# Side-chain substitutions in a minibinder against an Echinacea cystatin

The target was a cystatin domain-containing protein from Echinacea.

Target sequence: MAQEQQKVSEQMKQKESPVCGGWTETSLVSGLPAEEVKKLQGLLDQVREPAQVQAKRTFAALEPLEFATQVVAGLNYRIKAHLGDGCHALFVIYKPISGETVTLSSFVEEKTTQAPTK

Starting binder: SKLAEAELKALAKKFGYSPNFVEDIKALKKMSKKDREEYKAELKEILKFPYSLKQVKKNVKNLMKHIKKMSPELRQVMLEALGMMVEAIQEMQ

Computed backbone of the complex, before any changes:
Amino acid sequence: MAQEQQKVSEQMKQKESPVCGGWTETSLVSGLPAEEVKKLQGLLDQVREPAQVQAKRTFAALEPLEFATQVVAGLNYRIKAHLGDGCHALFVIYKPISGETVTLSSFVEEKTTQAPTK
Amino acid sequence: SKLAEAELKALAKKFGYSPNFVEDIKALKKMSKKDREEYKAELKEILKFPYSLKQVKKNVKNLMKHIKKMSPELRQVMLEALGMMVEAIQEMQ
């Protein structure tokens, strides 16, 4: 099937929505009930090891600061976390629609650039 | 394979999805009733987060607009996901 089955012309009458699987607005974790903070922390804890492998170091902390969610067919979380020592990273964590194990889809450290002091 | 990989990848890109969208679509074809209930339970937990109910309602609306343009096999699979999202929304209200 060639492909772009979603034909642009298909929305011929209405305004077209550009995204079918939109993310929420980003929220601050500091405003959440403790139960919800624990859920976000649990997600980060489950992907800590693969993130540390990618970063080639151990994080001094792993504290969620901001997050957004995306729900269409699976569950995705986008979490900005503090790794300790003033370092931050953006995690994208995937929860399959079936099954319990989450995976790390993306880990990107924010570039503050390296202070070269060792 | 039947759900052509190219169609799935194009759809994932249009939806702004991670590369894992293909895995989700394949899993939808195999969901048991138990899997369905587990997914709905997780959706309801997510719907408690700020902005989540509003955004998921918007995603359902947008998905409904595109579903009739999908190939028949993909449409059937996406209706399953849509149904679970709608059920979770209704159960929260």

All structures and outcomes below came from computation, and none was measured experimentally.

## 1. Y39L/F49Y

In the starting binder, the first incumbent, Y39 lay against target L75 and I97, and F49 nestled among target E36, K39, L40, F67 and T69. The double substitution was predicted to be strongly deleterious. No reliable complex emerged. Leucine may have been too short at position 39, or the added hydroxyl at 49 costly to bury.

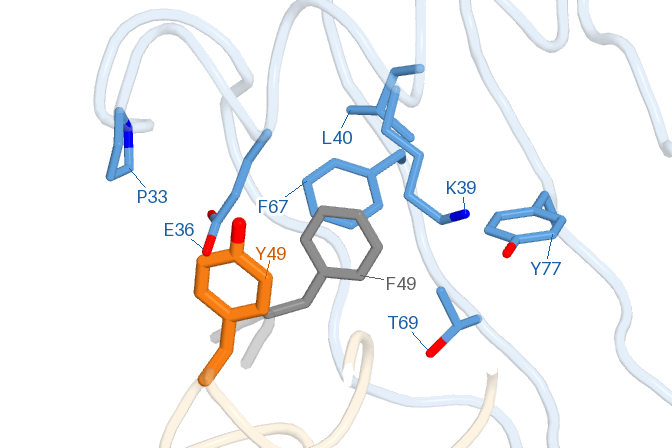
F49Y overlaid on the earlier pose near target L40, F67 and T69, with the old side chain gray, the new one orange and target residues blue. Dashes in these pictures mark polar contacts in a single prediction; the description keeps to bonds found in a majority of the models.

## 2. N20D/D24V/H66F/M84H

Binder N20 hydrogen-bonded to target S105, and D24 to target Y94 and the G74 backbone; H66 touched target C20, and M84 grazed target I97. The variant scored far below the incumbent and could not be placed with confidence. Valine cannot make aspartate's hydrogen bonds, a plausible cause that this step did not isolate.

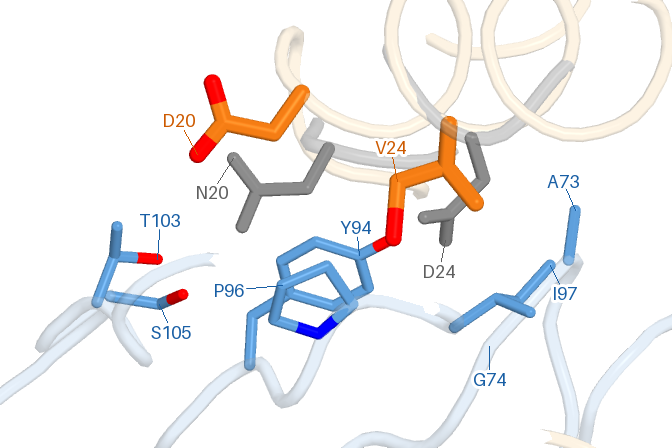
D24V and N20D near target G74, Y94, I97 and S105.

## 3. F15V

F15, in the binder's first helix, rested on target C20 and V72. With valine there, predicted affinity was much lower. The binding geometry became uncertain. A small, branched residue probably could not fill the ring's space, whether against the target or within the binder.

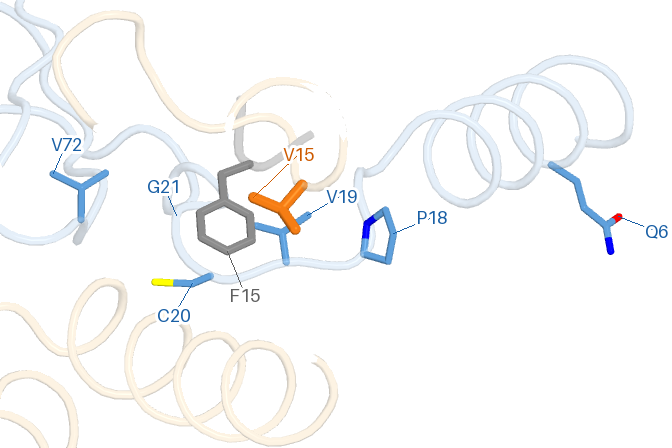
F15V near target P18, V19, C20 and V72.

## 4. N20H/L53M

Binder N20, in helix 2, contacted target Y94 and S105, whereas L53, in helix 4, had no persistent partner on the target. Together the substitutions were predicted to be highly deleterious. The model found no dependable arrangement, and the original contacts did not explain why.

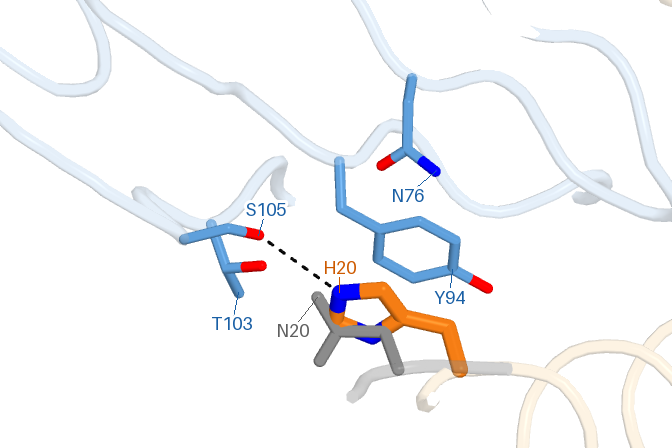
N20H near target N76, Y94, T103 and S105.

## 5. K14Y/F21M/I46Y/K65L

Binder I46 occupied a patch formed by target T69, V71, L75 and Y77. F21 touched target A73, K14 brushed target P18 and V19, and K65 made no lasting contact. The modelled interaction became far weaker, leaving no trustworthy complex. Tyrosine may have been too bulky for the isoleucine site, although the other substitutions could have contributed.

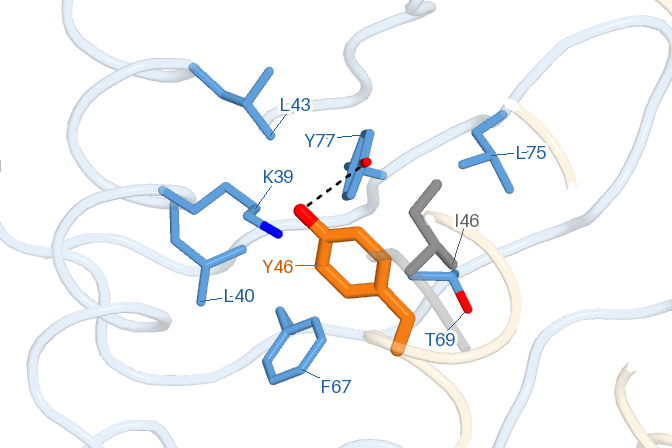
I46Y near target T69, L75 and Y77.

## 6. N20H/K48R

Binder N20 lay against target Y94 and hydrogen-bonded to S105, while K48 only skimmed target E36. This pair scored above the starting design and became the incumbent.

H20 kept both of asparagine's contacts, and R48 remained peripheral. Nearby, binder E45 left the like-charged target E35 and formed a salt bridge with target K39, which may explain the gain. Since N20H also appeared in step 4, its effect seemed to depend on its companion, and neither substitution could be credited alone.

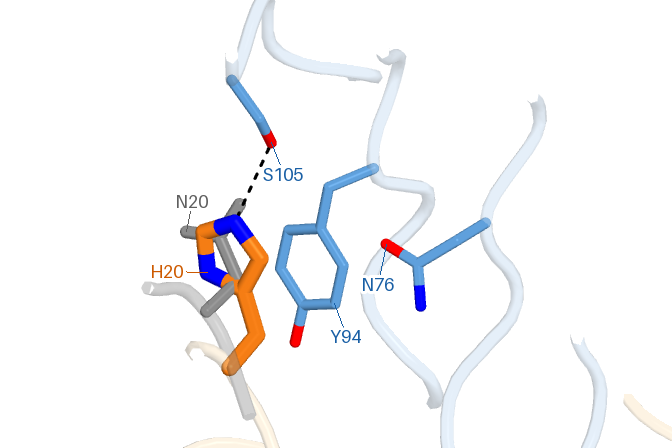
N20H near target N76, Y94 and S105.

## 7. H20Y

The binder's new H20 touched target Y94 and hydrogen-bonded to S105. Exchanging it for tyrosine was predicted to be severely deleterious. No convincing binding mode remained. The longer ring probably did not fit where asparagine and histidine had each offered a polar group to the serine.

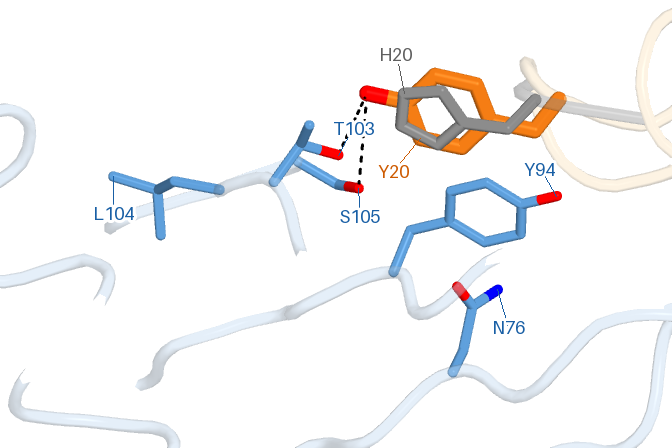
H20Y near target N76, Y94 and S105.

## 8. F15L/H20N/D24N/Y39F

In the incumbent, D24 hydrogen-bonded to target G74 and Y94, H20 to target S105, and Y39 to the target A73 backbone; F15 lightly touched target V19 through G21. Predicted affinity fell sharply, and the complex was poorly defined. These conservative-looking substitutions removed the hydroxyl at 39 and the charge at 24, possibly weakening two polar anchors at once.

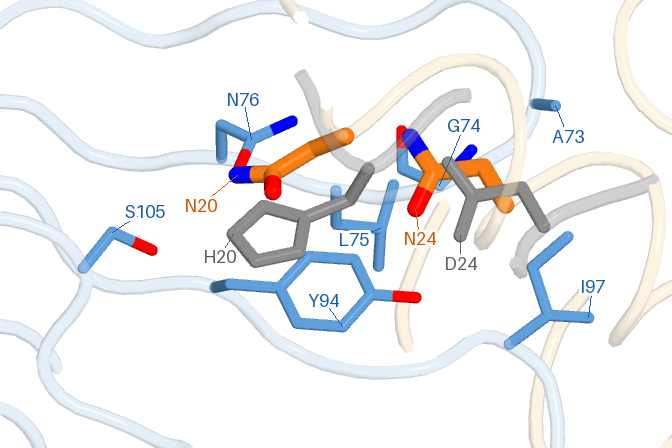
D24N and H20N overlaid on the earlier pose near target G74, Y94 and S105.

## 9. F21V/N62K

Binder N62 hydrogen-bonded to the backbone of target V19, while F21 no longer held a consistent target contact. The variant ranked far below the incumbent, with no reliable placement. Lysine may have been too long for the backbone bond, or shrinking F21 may have loosened the binder's own packing.

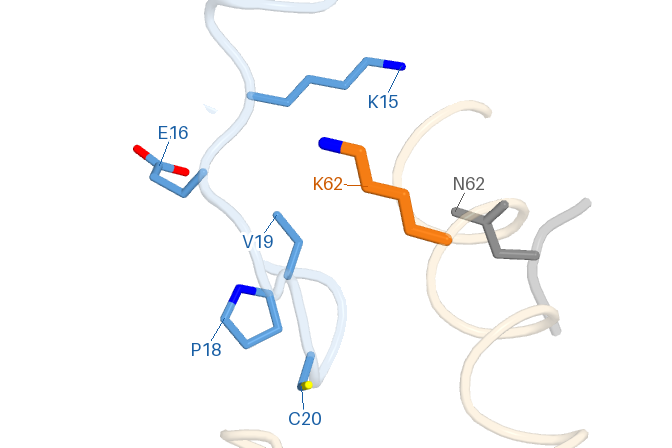
N62K near target P18, V19 and C20.

## 10. E23W/F49L

Binder E23 grazed target Y94, while the loop residue F49 spanned target E36, K39 and L40 on a helix and F67 and T69 on a strand. The modelled interaction grew much weaker, and no new contacts could be assigned. Leucine probably filled this site less completely than a flat ring, though the bulky tryptophan could also have interfered.

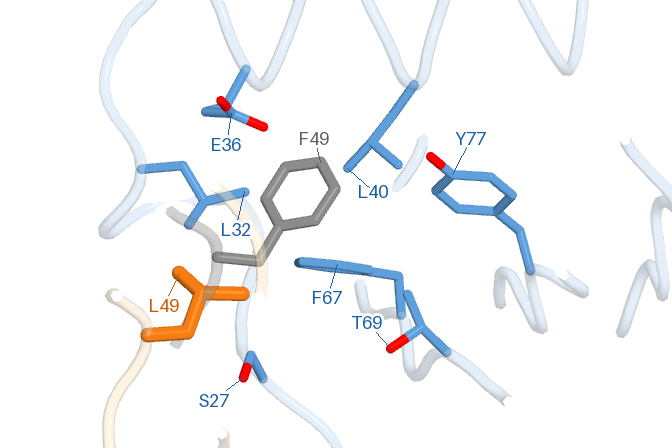
F49L near target E36, L40, F67 and T69.

## 11. L43K/E45K

On binder helix 3, L43 touched target V71 and E45 paired with target K39. Two lysines here were predicted to be strongly deleterious. The binder found no settled position. Likely reasons were a charge placed against nonpolar valine and a salt bridge turned into repulsion.

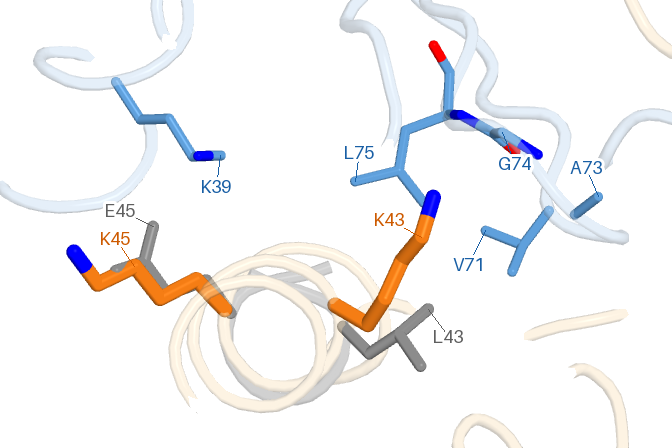
L43K and E45K overlaid on the earlier pose near target K39, V71 and L75.

## 12. A81L

A81, in binder helix 5, only just reached target V72. Predicted affinity was higher with leucine, and the substitution was carried forward.

L81 settled against target A73. Binder F21 gained contact with target V72, Y51 with target T24, and D24 added a hydrogen bond to the target I97 backbone. Binder S18, L43 and Q55 lost contacts with target N76, V71 and W23, respectively. The larger nonpolar side chain probably filled space beside the target's V72–G74 loop and seated it more snugly.

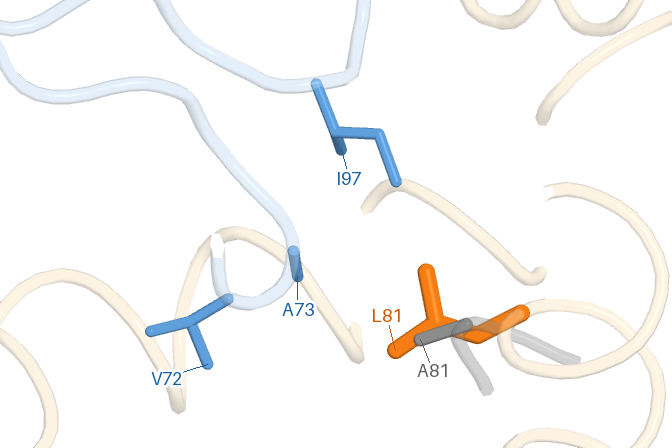
A81L near target V72, A73 and I97.

## 13. S52A/L53M/V56L/K61R

All four positions lay in binder helix 4. V56 touched target V71, S52 brushed target T24 and T69, and L53 and K61 had no regular target partner. The set was predicted to be beneficial and gave the next incumbent.

L56 stayed on target V71, A52 remained marginal, and M53 and R61 made no lasting contact. Binder L43 and Q55 regained target V71 and W23, and binder N59 hydrogen-bonded to the target G22 backbone. Closer packing or the greater helix preference of alanine and leucine may have helped, but individual contributions were not separated.

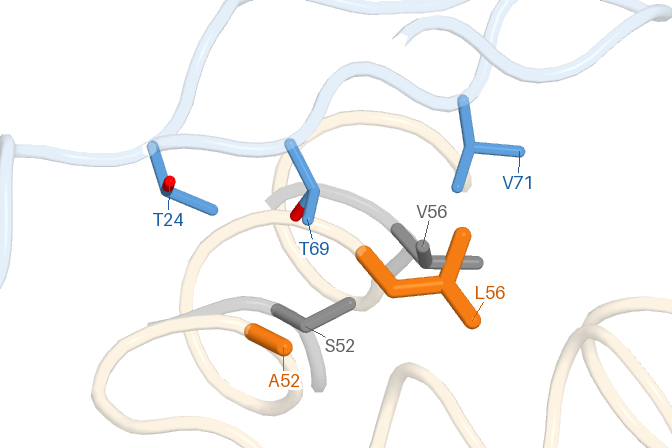
S52A and V56L near target T24, T69 and V71.

## 14. H20T/D24Q/E42K/R48K

Binder D24 hydrogen-bonded to target G74, Y94 and I97, while E42 formed a salt bridge with target K39 and a hydrogen bond with Y77. H20 leaned on target Y94, and R48 skimmed target E35 and E36. The variant scored far below the incumbent.

The binder shifted. Q24 traded aspartate's hydrogen bonds for one to the target A73 backbone, T20 scarcely reached target S105, and K42 and K48 disengaged. Binder E45 also lost its salt bridge. Disruption of the polar networks at 24 and 42 was a likely cause.

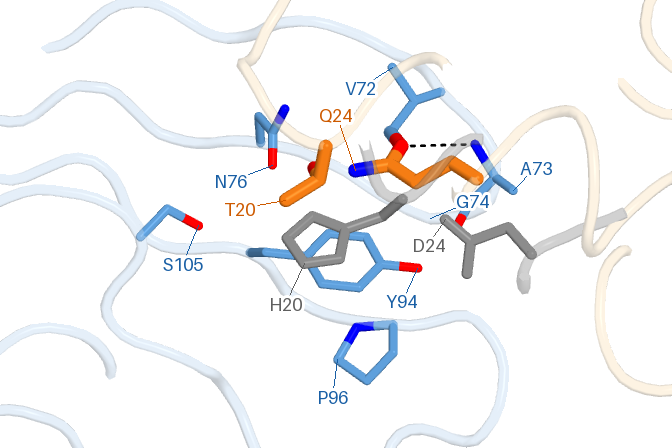
D24Q and H20T near target A73, G74, Y94 and S105.

## 15. K58D/N62S

Binder K58 and N62 made only glancing contact with target S17, and N62 also with target P18 and V19. Predicted affinity was lower than the incumbent's. D58 had no stable partner, and S62 touched target C20. Contacts were both gained and lost elsewhere; the separation of binder Y39 and L43 from target L75 and V71 may have mattered, but no clear cause emerged.

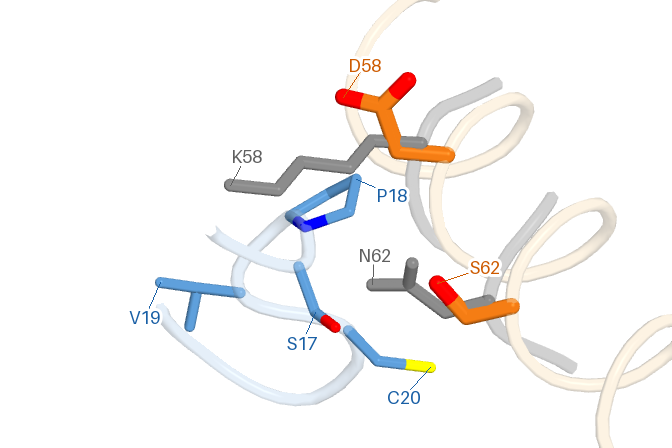
N62S and K58D near target S17, P18, V19 and C20.

## 16. F15L/D24N/F49M/G83K

Binder F15 rested on target P18 and V19, D24 bonded to target G74, Y94 and I97, and F49 filled the site around target L40 and F67. Binder G83 had no steady partner. The modelled interaction weakened greatly.

N24 touched target A73 without aspartate's hydrogen bonds, M49 retained only target E36 and F67, and L15 hardly reached target V19. K83 stayed unengaged, and binder Y39 lost its hold on target A73. Several eroded anchors probably added up.

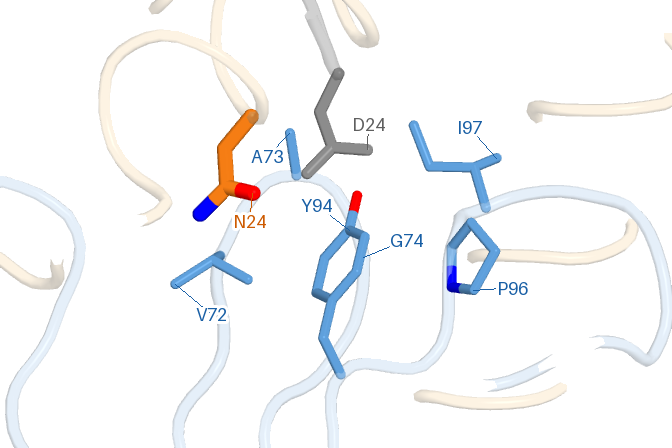
D24N near target A73, G74, Y94 and I97.

## 17. E42R/Q55E

Binder E42 bonded to target K39 and Y77, and Q55 lay along target G22, W23 and T24. The pair was predicted to be highly deleterious.

R42 found a salt bridge with target E100 and hydrogen bonds to the target P96 and G99 backbones. However, target K39 lost its contacts with binder positions 42, 45 and 49, and E55 lost target G22. The new bonds apparently did not repay those losses.

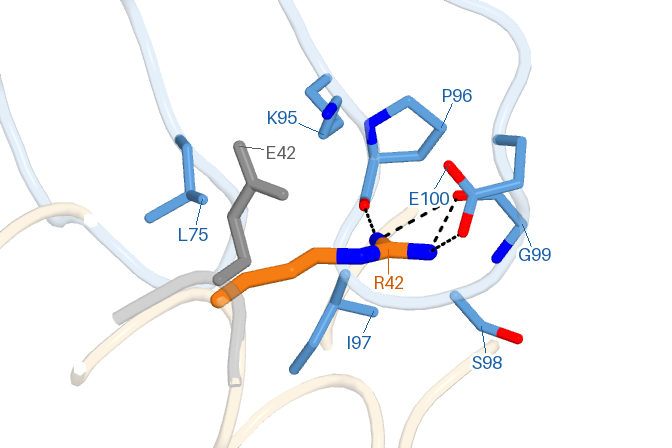
E42R near target K95, P96, G99 and E100.

## 18. Y17H/Y39N/L43N/F49L

Binder Y17 hydrogen-bonded to the target V19 and C20 backbones, and Y39 covered target A73, L75 and I97. L43 met target V71, and F49 sat beside target L40 and F67. Predicted affinity was far lower, with no credible complex. Smaller and mostly more polar side chains presumably stripped away packing across the interface.

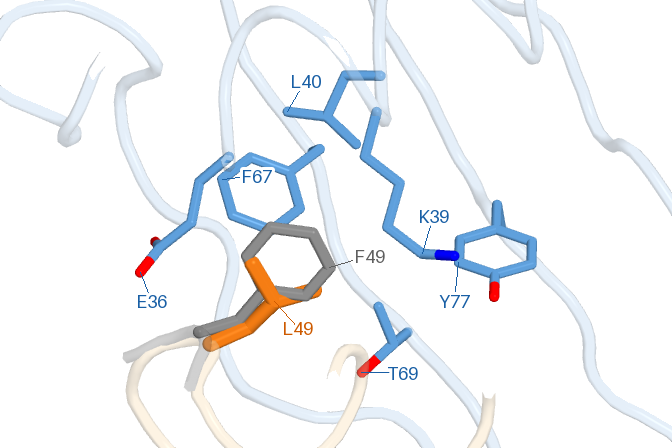
F49L overlaid on the earlier pose near target K39, L40 and F67.

## 19. R48K/M53E/Q55N/L56V

Binder Q55 lay along target G22 through T24, L56 touched target V71, R48 grazed target E35 and E36, and M53 had no persistent contact. The variant scored below the incumbent.

N55 hydrogen-bonded to the target W23 backbone, and the other substituted positions changed little. Despite some gains elsewhere, binder E45 lost its salt bridge to target K39, and N59 lost its contacts with target G21 and G22. These losses may have outweighed the new bonds.

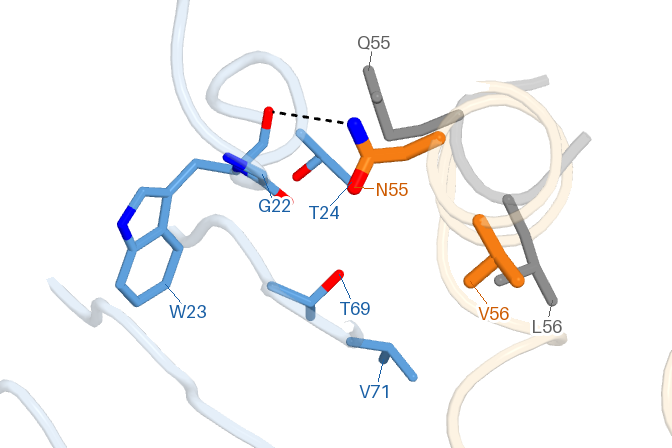
Q55N and L56V near target G22, W23, T24 and V71.

## The resulting design

The best design was the incumbent from step 13, carrying N20H/K48R/S52A/L53M/V56L/K61R/A81L. It scored far above the start, and its interface was predicted with confidence.

Final binder: SKLAEAELKALAKKFGYSPHFVEDIKALKKMSKKDREEYKAELKEILRFPYAMKQLKKNVRNLMKHIKKMSPELRQVMLELLGMMVEAIQEMQ

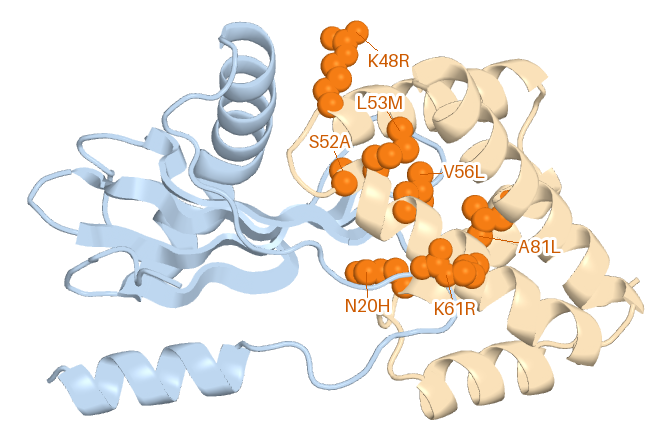
The whole final complex, with the target pale blue, the binder pale orange and side chains that differ from the start as orange spheres.

## What the predictions favored

The predictions favored nonpolar packing around target V71–L75, supplied by binder F21, Y39, L43, I46, L56 and L81. Aromatic residues flanked this center: binder F49 between the target's helix and strand, and binder F15 and Y17 on the target loop around V19. Single substitutions supported leucine over alanine at 81 and phenylalanine over valine at 15; most other preferences were inferred from combined changes.

The favored polar groups had specific lengths and charges. Binder position 24 suited aspartate, bonded to target G74, Y94 and I97. Positions 42 and 45 suited glutamates facing target K39, and position 20 accepted histidine or asparagine. Binder N59 and Y39 bonded to the target backbone, while Q55 lay along target G22–T24.

The predictions argued against shrinking the aromatic anchors, placing tyrosine at binder position 20, replacing D24 even with a similar amide, and putting positive charge at binder positions 42, 43 or 45. They favored keeping these anchors intact and adding modest nonpolar bulk beside them.